Shaping a nanobody against a DUF3224 protein

The target was a DUF3224 domain-containing protein from Thermosporothrix, and the sequence used may be just one domain of it. The site lay mostly on beta strands, with a little help from adjoining loops. The binder was a 123-residue nanobody. All the structures and binding outcomes here came from computer predictions, and none was measured.

Target sequence: MGKRCTSNFKVISWEPQPYDEPEKGATLYRTDLKKVFSGALEAESTVCMLSCESEDGKGYVATERITGRLGERFGSFVVQHGGAMEGDKLVETFGYIVPGSGTDELRGLKGRCSFEHTEQAALFHLDYEFEA

Starting nanobody: QVQLQESGGGLVQAGGSLRLSCAASERTDDLIFIGWFRQAPGREREFLAQIVPVSGSTYYAESVKDRTTISRDNAKNTVYLEMNNLNADDTGIYFCAAVRNPRLLGLSSFEYWGQGTQVTVSS

Structure prediction before any mutation:
């Protein structure tokens, strides 16, 4: 039986490192960043993000470990997510809980996730369930 | 809808320092990044530095990081740029810019720009 919840988040650090800067072609970055979440999820996270940036488009993938409390359950879990833009048009997005990544009271956690920025808030959406 | 206003430009002697301010029309800690760029005559706009206002975390362009400091005062909704040991190549228009509502963090780009402030370095 699946559940859906939404949390606010804020970025609290952002440390990009270019790691491939060809004379021709898009620059590749590895960015380490941290977030804090509030609402349905009371947690913090660490993120390793890989991105490709050019004049004509952008893409990224990330692995993010979230540690804290989801509802009444304490533990950690990992999500992997990404997206791509062509000019200013979002053409791809994905997000999921990495199977087997849940710890402590979050063991068996699985599902999908997404991130969204509105005029009022930065949001994290989680569609999840627990394996029996 | 974020308005940014730079100030503090003008004529500076070679070897001197600049100290610029960027005032935001809304709370700076509601912005994800604030950054500084510059544009020399006939050249493309160049990134200099950025800050995460919530935490104070900073990132600098390699070419200027040894003489540049970005900082913020969230109580005043203002971000500052200091640059030392100026030379003629530092002449240009300096812009602040902000990220507020990217489609996704990994796809963010600077959306809001100030009008710019002229810095001229004389010998």
């Amino acid at each position: 039986m699946g559940k859906r919840c939404t949390s606010n988040f804020k970025v609290i650090s952002w440390e990009p490192q270019p790691y491939d800067e060809p004379e021709k072609g898009a620059t590749l970055y590895r960015t380490d960043l941290k977030k804090v979440f509030s609402g349905a999820l009371e947690a913090e996270s660490t993120v390793c993000m890989l991105s490709c940036e050019s004049e004509d488009g952008k893409g990224y993938v990330a692995t993010e470990r979230i540690t804290g409390r989801l509802g009444e359950r304490f533990g950690s879990f990992v999500v992997q997510h990404g997206g791509a833009m062509e000019g200013d048009k979002l053409v791809e997005t994905f997000g999921y809980i990495v199977p087997g990544s849940g710890t402590d009271e979050l063991r068996g956690l699985k599902g999908r996730c997404s991130f969204e920025h509105t005029e009022q808030a930065a949001l994290f959406h989680l569609d999840y369930e627990f394996e029996a | 809808q974020v308005q940014l206003q730079e100030s503090g430009g003008g004529l500076v002697q070679a070897g001197g320092s600049l100290r610029l301010s960027c005032a935001a029309s809304e709370r700076t800690d509601d912005l994800i990044f604030i950054g500084w760029f510059r544009q020399a005559p006939g050249r493309e706009r160049e990134f200099l530095a950025q800050i995460v206002p919530v935490s104070g975390s900073t990132y600098y362009a390699e070419s200027v990081k040894d003489r540049t400091t970005i900082s913020r005062d969230n109580a005043k909704n203002t971000v500052y740029l200091e640059m030392n040991n100026l030379n003629a190549d530092d002449t240009g228009i300096y812009f602040c810019a902000a990220v507020r509502n990217p489609r996704l963090l990994g796809l963010s780009s600077f959306e809001y720009w100030g009008q710019g402030t002229q810095v001229t370095v004389s010998s």

Numbering ran sequentially along each chain, with no antibody scheme. At the start, the nanobody's first two binding loops, CDR1 and CDR2, faced the target's Ile12 to Pro16. Its third, CDR3, reached Val11 and Trp14, a patch around Tyr60 and Met85, and the stretch from His117 to Glu119. Each variant was compared with its parent, the best design up to then.

We began with tyrosine in place of Phe33, in CDR1, and isoleucine in place of Tyr59, in CDR2. The predicted effect on binding, judged against the parent, was a large reduction. Phe33 had rested on the target's Trp14 and Tyr59 on its Pro16. The variant could not be placed reliably, so neither the added hydroxyl nor the lost ring could be singled out.

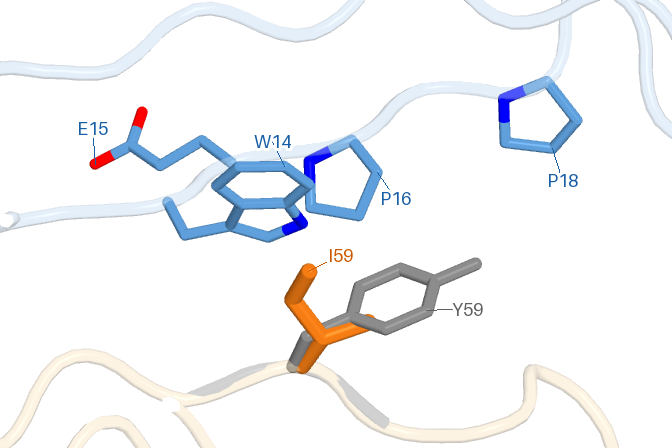
Isoleucine in place of Tyr59, overlaid on the parent's pose near the target's Trp14, Glu15 and Pro16, with the old side chain gray, the new one orange and target residues blue. The close-ups each come from a single predicted structure, whose polar contacts are dashed; the discussion ignores those that don't recur across predictions.

With serine in place of Gly106 and phenylalanine in place of Leu107, both in CDR3, binding was predicted to be much poorer. Gly106 had only grazed the target's Met49 and Tyr60, while Leu107 had nestled against Lys58 to Tyr60 and Gly83 to Met85. No dependable pose emerged. Both substitutions added bulk, which this close-fitting stretch may not have had room for.

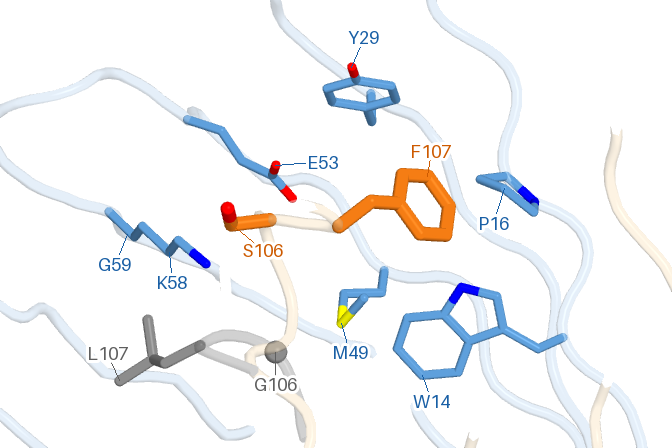
Serine in place of Gly106 and phenylalanine in place of Leu107, overlaid on the parent's pose near the target's Met49, Glu53, Lys58 and Gly59.

Next came leucine in place of both Phe33 and CDR2's Val52. The modelled grip was far looser than before. Phe33 had lain against the target's Trp14, and Val52 had brushed Val11 and Trp14. The variant's position was uncertain, but staying hydrophobic was evidently not enough for this pair.

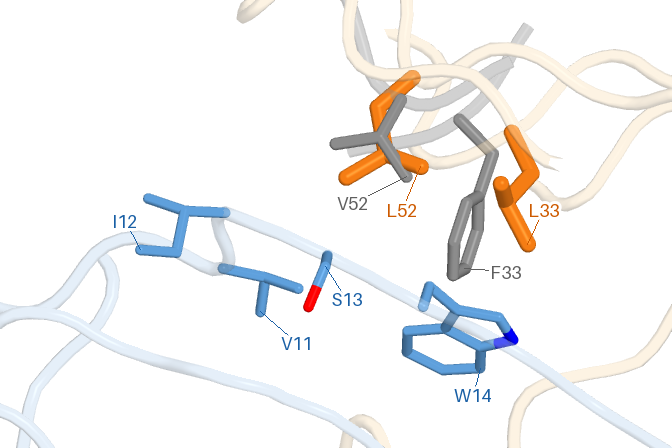
Leucines in place of Phe33 and Val52, with the target's Val11 to Trp14.

For lysine in place of Asn101, in CDR3, the computed effect was a steep reduction in binding. The asparagine had hydrogen-bonded to the backbone of the target's Thr118, and the lysine variant found no convincing pose. A short amide suits a nearby backbone group, and a long, charged chain probably could not stand in for it.

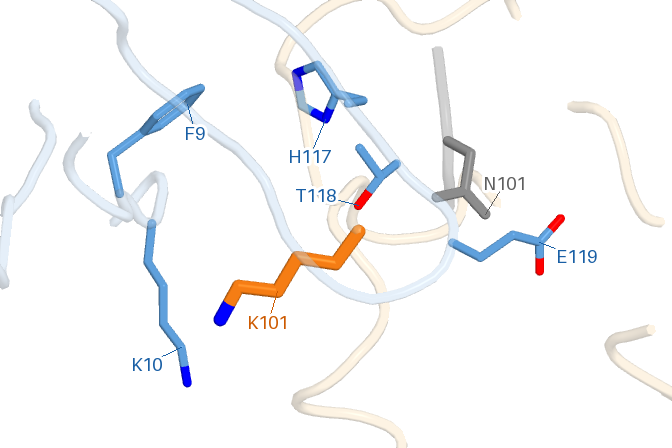
Lysine in place of Asn101, overlaid on the parent's pose near the target's His117, Thr118 and Glu119.

With leucine in place of Phe33 and aspartate in place of CDR3's Leu104, binding was expected to be far poorer. Leu104 had sat against the target's Tyr60 and Phe115, where burying a carboxylate would be costly. But there was no trustworthy pose, and the Trp14 partner at position 33 had changed too, so the cause stayed open.

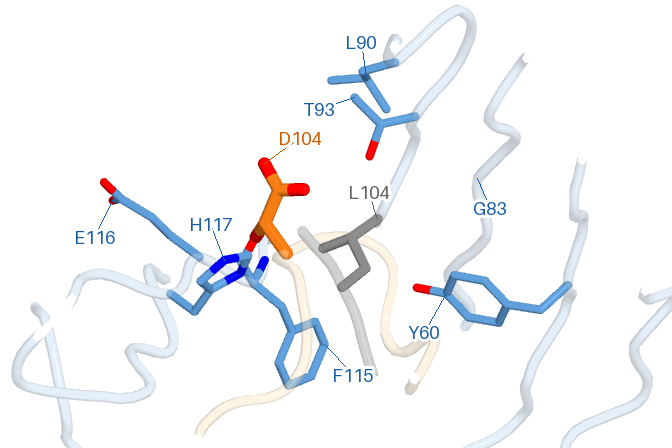
Aspartate in place of Leu104, with target residues including Tyr60, Leu90 and Phe115.

The variant with asparagine in place of Pro102, in CDR3, had a much looser predicted grip. Like the proline, the asparagine touched the target's His117, and its backbone added a hydrogen bond there. The binder's Leu107 gained a backbone bond to Lys58, while its Arg103 left Met85. Those contacts hardly explained so large a drop. Proline restricts the backbone, and the loop may have relied on that stiffness.

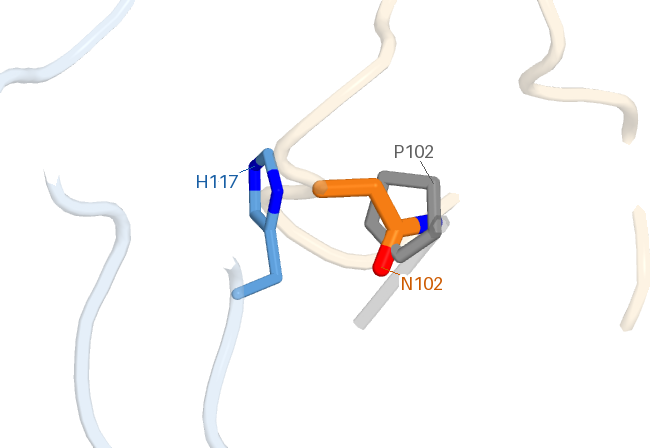
Asparagine in place of Pro102, beside the target's His117.

We then had histidine in place of Asn101 and glycine in place of Arg103. The predicted effect was a reduction in binding. The histidine leaned on the target's His117 but lacked the bond to Thr118. The glycine's backbone bonded to His117, but the arginine's contact with Met85 was gone. New contacts elsewhere, with the target's Val11 and Lys35, apparently did not compensate.

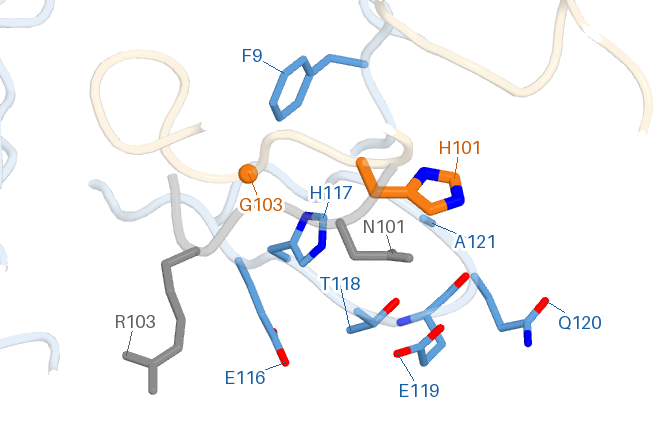
Histidine in place of Asn101 and glycine in place of Arg103, near the target's Glu116 to Ala121.

With phenylalanine in place of Leu107, this time alone, binding was expected to be poorer. The ring kept the target's Lys58 and Gly59 and reached Glu53, but gave up Tyr60 and Gly83 to Met85. The binder's Leu104 also lost Phe115, and a new salt bridge from its Asp30 to Lys10 did not rescue the variant. A flat ring seemed to fit this patch less well than a branched leucine.

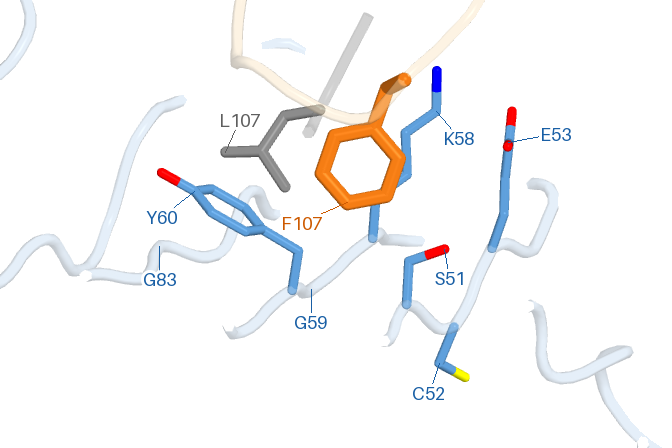
Phenylalanine in place of Leu107, with target residues including Glu53, Lys58, Gly59 and Tyr60.

Next came serine in place of Phe33 and valine in place of Tyr59. The modelled grip was tighter than before, and this variant became the parent. The nanobody shifted, with Ser33 still touching the target's Trp14 and Val59 meeting Glu15 instead of Pro16. The binder's Gln50 now lay against Trp14 and hydrogen-bonded to its backbone, and its Ile32 reached Val11, although CDR3 gave up some packing. Removing the bulky rings may have let the nanobody settle against this strand, but neither substitution could be credited alone.

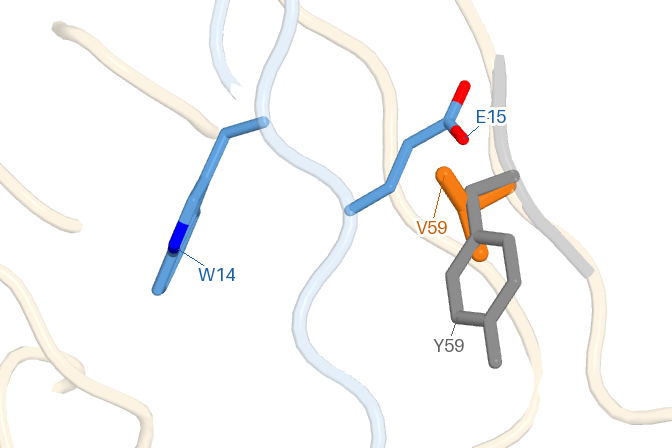
Valine in place of Tyr59, with the old binder overlaid on the new pose, beside the target's Trp14 and Glu15.

On this new parent, the computed effect of serine in place of Pro102 was a reduction in binding. The backbone bond to the target's His117, which the proline made in this parent, survived. But the pose moved, and the neighboring Arg100 and Asn101 lost their bonds to the backbone of the target's Glu119, Thr118 and Ala121. A new salt bridge to Lys58 did not offset that. Again, the proline seemed to be holding its neighbors in position.

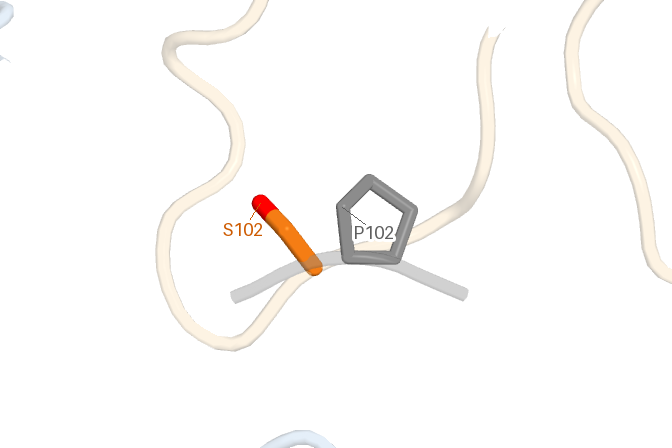
Serine in place of Pro102, with no target residue near enough to be drawn.

With proline in place of Ser33 and tyrosine in place of CDR3's Arg100, binding was predicted to be much poorer. Ser33 had touched the target's Trp14, and Arg100 had bonded to the backbone of Glu119. No reliable pose was found. The proline might have distorted the backbone, or the tyrosine might have missed the arginine's bond.

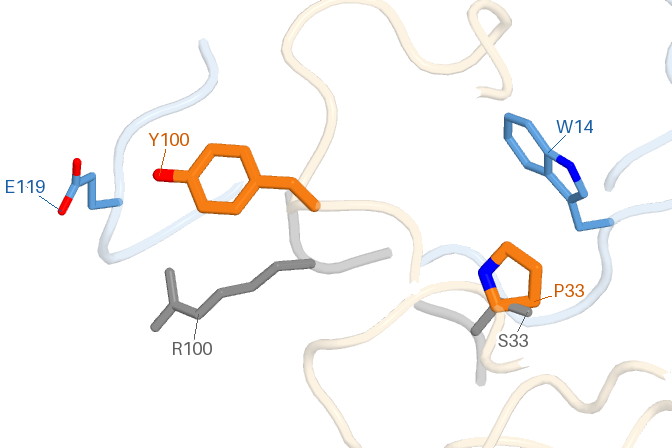
Proline in place of Ser33 and tyrosine in place of Arg100, with the target's Trp14 and Glu119.

The variant with isoleucine in place of Ser55, in CDR2, had a far looser computed grip. The serine had both touched the target's Ile12 and hydrogen-bonded to its backbone, and the variant could not be placed with any certainty. Isoleucine might look a natural partner for Ile12, but it has no hydroxyl, and this spot probably needed something small and polar.

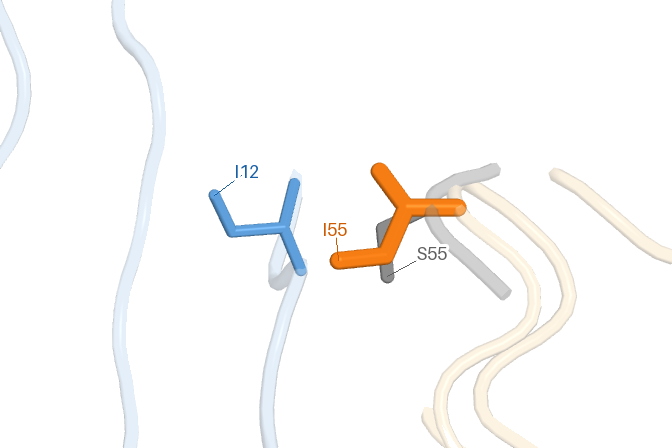
Isoleucine in place of Ser55, beside the target's Ile12.

For tyrosine in place of Val52, the predicted effect was a large reduction in binding. The valine had rested on the target's Ile12, whereas the tyrosine lay against Trp14 and Pro16, and the pose shifted. The binder's Ser33 and Gln50 both lost Trp14, including the glutamine's hydrogen bond. The big ring appeared to displace the arrangement that had served the parent.

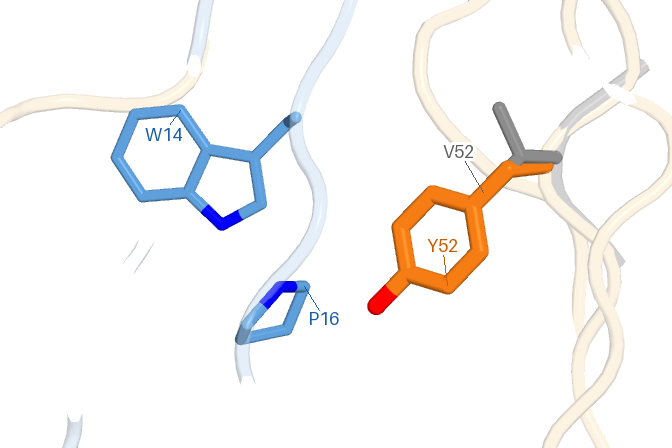
Tyrosine in place of Val52, with the old binder overlaid on the new pose, beside the target's Trp14 and Pro16.

With leucine in place of Ile32, in CDR1, binding was expected to be better, and this variant became the parent. The isoleucine had touched the target's Val11, and the leucine reached both Val11 and Trp14. The binder's Ser109 also gained a hydrogen bond to Lys58, while its Leu105 left the target's Leu33. Leucine is the same size as isoleucine but branches farther from the backbone, which probably helped it span this hydrophobic surface.

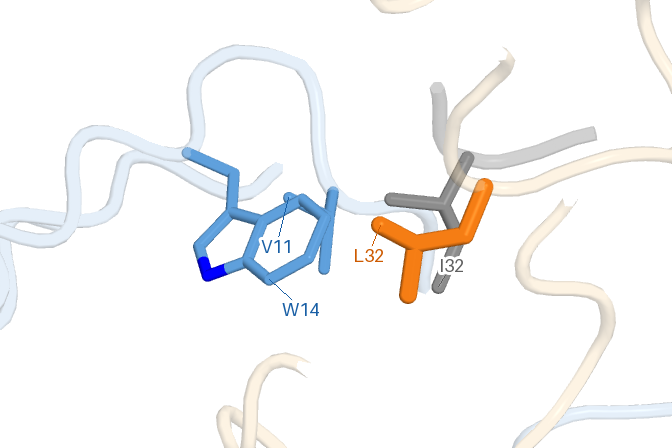
Leucine in place of Ile32, with the target's Val11 and Trp14.

Then came tyrosine in place of Pro102 and aspartate in place of Arg103. The modelled grip was much looser than before. Pro102 had bonded through its backbone to the target's His117, and Arg103 had lain along Met85 and bonded to the backbone of Asp88. The variant had no credible pose. Losing the ring's constraint, or putting a negative charge near Asp88, could each have contributed.

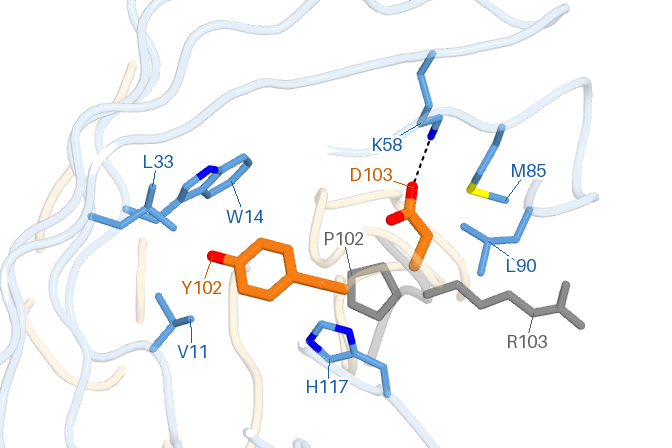
Tyrosine in place of Pro102 and aspartate in place of Arg103, with target residues including Met85, Leu90 and His117.

The computed effect of asparagine in place of Ser33 was a sharp reduction in binding. The asparagine still touched the target's Trp14, but the binder's Gln50 no longer lay against it. Farther off, the binder's Leu104 lost Ala84 and its Ser109 lost the bond to Lys58. Even this modest increase in size may have crowded the fit around the tryptophan.

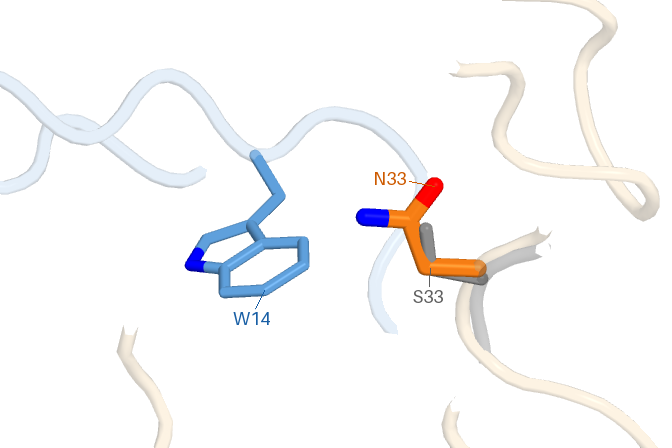
Asparagine in place of Ser33, beside the target's Trp14.

With tyrosine in place of Leu32 and isoleucine in place of CDR3's Leu105, binding was predicted to be far poorer. Leu32 had spanned the target's Val11 and Trp14, while Leu105 made only glancing contact with Met49. The pose was too uncertain to interpret. The tyrosine may have been too large, though a change in CDR3's shape could not be excluded.

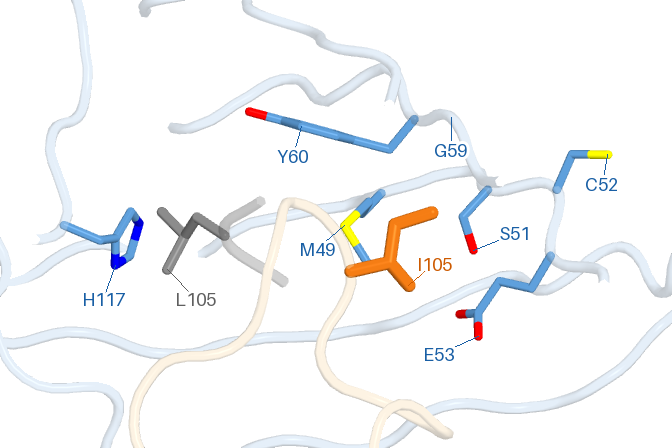
Isoleucine in place of Leu105, overlaid on the parent's pose near target residues including Met49, Glu53 and Tyr60.

The variant with histidine in place of CDR2's Ser57 and leucine in place of Pro102 had a much looser predicted grip. The histidine kept the serine's contact with the target's Ser13 and added a hydrogen bond to Glu15, and the binder's Arg103 gained a salt bridge to Asp88. But Leu102 touched His117 without the proline's backbone bond, and the binder's Asn101 lost its hold on His117 and Ala121. That fitted the earlier proline replacements, although the histidine's share was unknown.

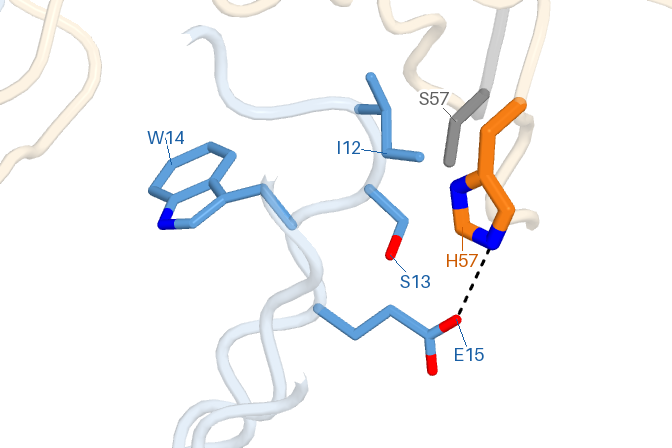
Histidine in place of Ser57, with the target's Ile12 to Glu15.

The best design overall therefore carried leucine in place of Ile32, serine in place of Phe33 and valine in place of Tyr59. It was predicted to bind far better than the starting nanobody, and its interface was modelled with confidence.

Final nanobody: QVQLQESGGGLVQAGGSLRLSCAASERTDDLLSIGWFRQAPGREREFLAQIVPVSGSTVYAESVKDRTTISRDNAKNTVYLEMNNLNADDTGIYFCAAVRNPRLLGLSSFEYWGQGTQVTVSS

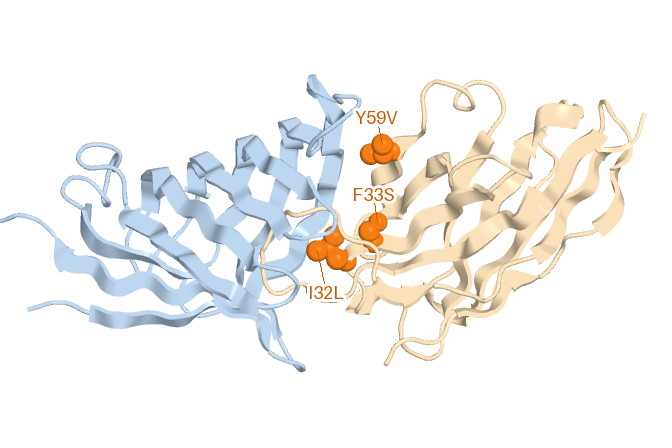
The whole final complex, with the target pale blue, the nanobody pale orange and the side chains that differ from the start as orange spheres.

So what did this target want? Around its Trp14, the predictions favored a close fit from the binder's Leu32, Ser33, Gln50, Val99 and Phe110, with leucine at 32 and the compact pairing of Ser33 and Val59. At the target's Ile12, they favored a small hydrophobic residue at binder position 52 and a serine able to bond to the backbone at 55.

In CDR3, they favored keeping Arg100 and Asn101 to hydrogen-bond along the target's His117 to Ala121, Pro102 apparently to brace them, and Arg103 to reach Met85 and Asp88. The binder's Leu104 covered the patch around Tyr60, while its Ser108 and Ser109 bonded to Glu53 and Lys58, though these serines were never varied. The predictions argued against enlarging Ser33, Val52 or Ser55, putting phenylalanine at 107, replacing Asn101 or Pro102, and trading existing backbone hydrogen bonds for new contacts elsewhere.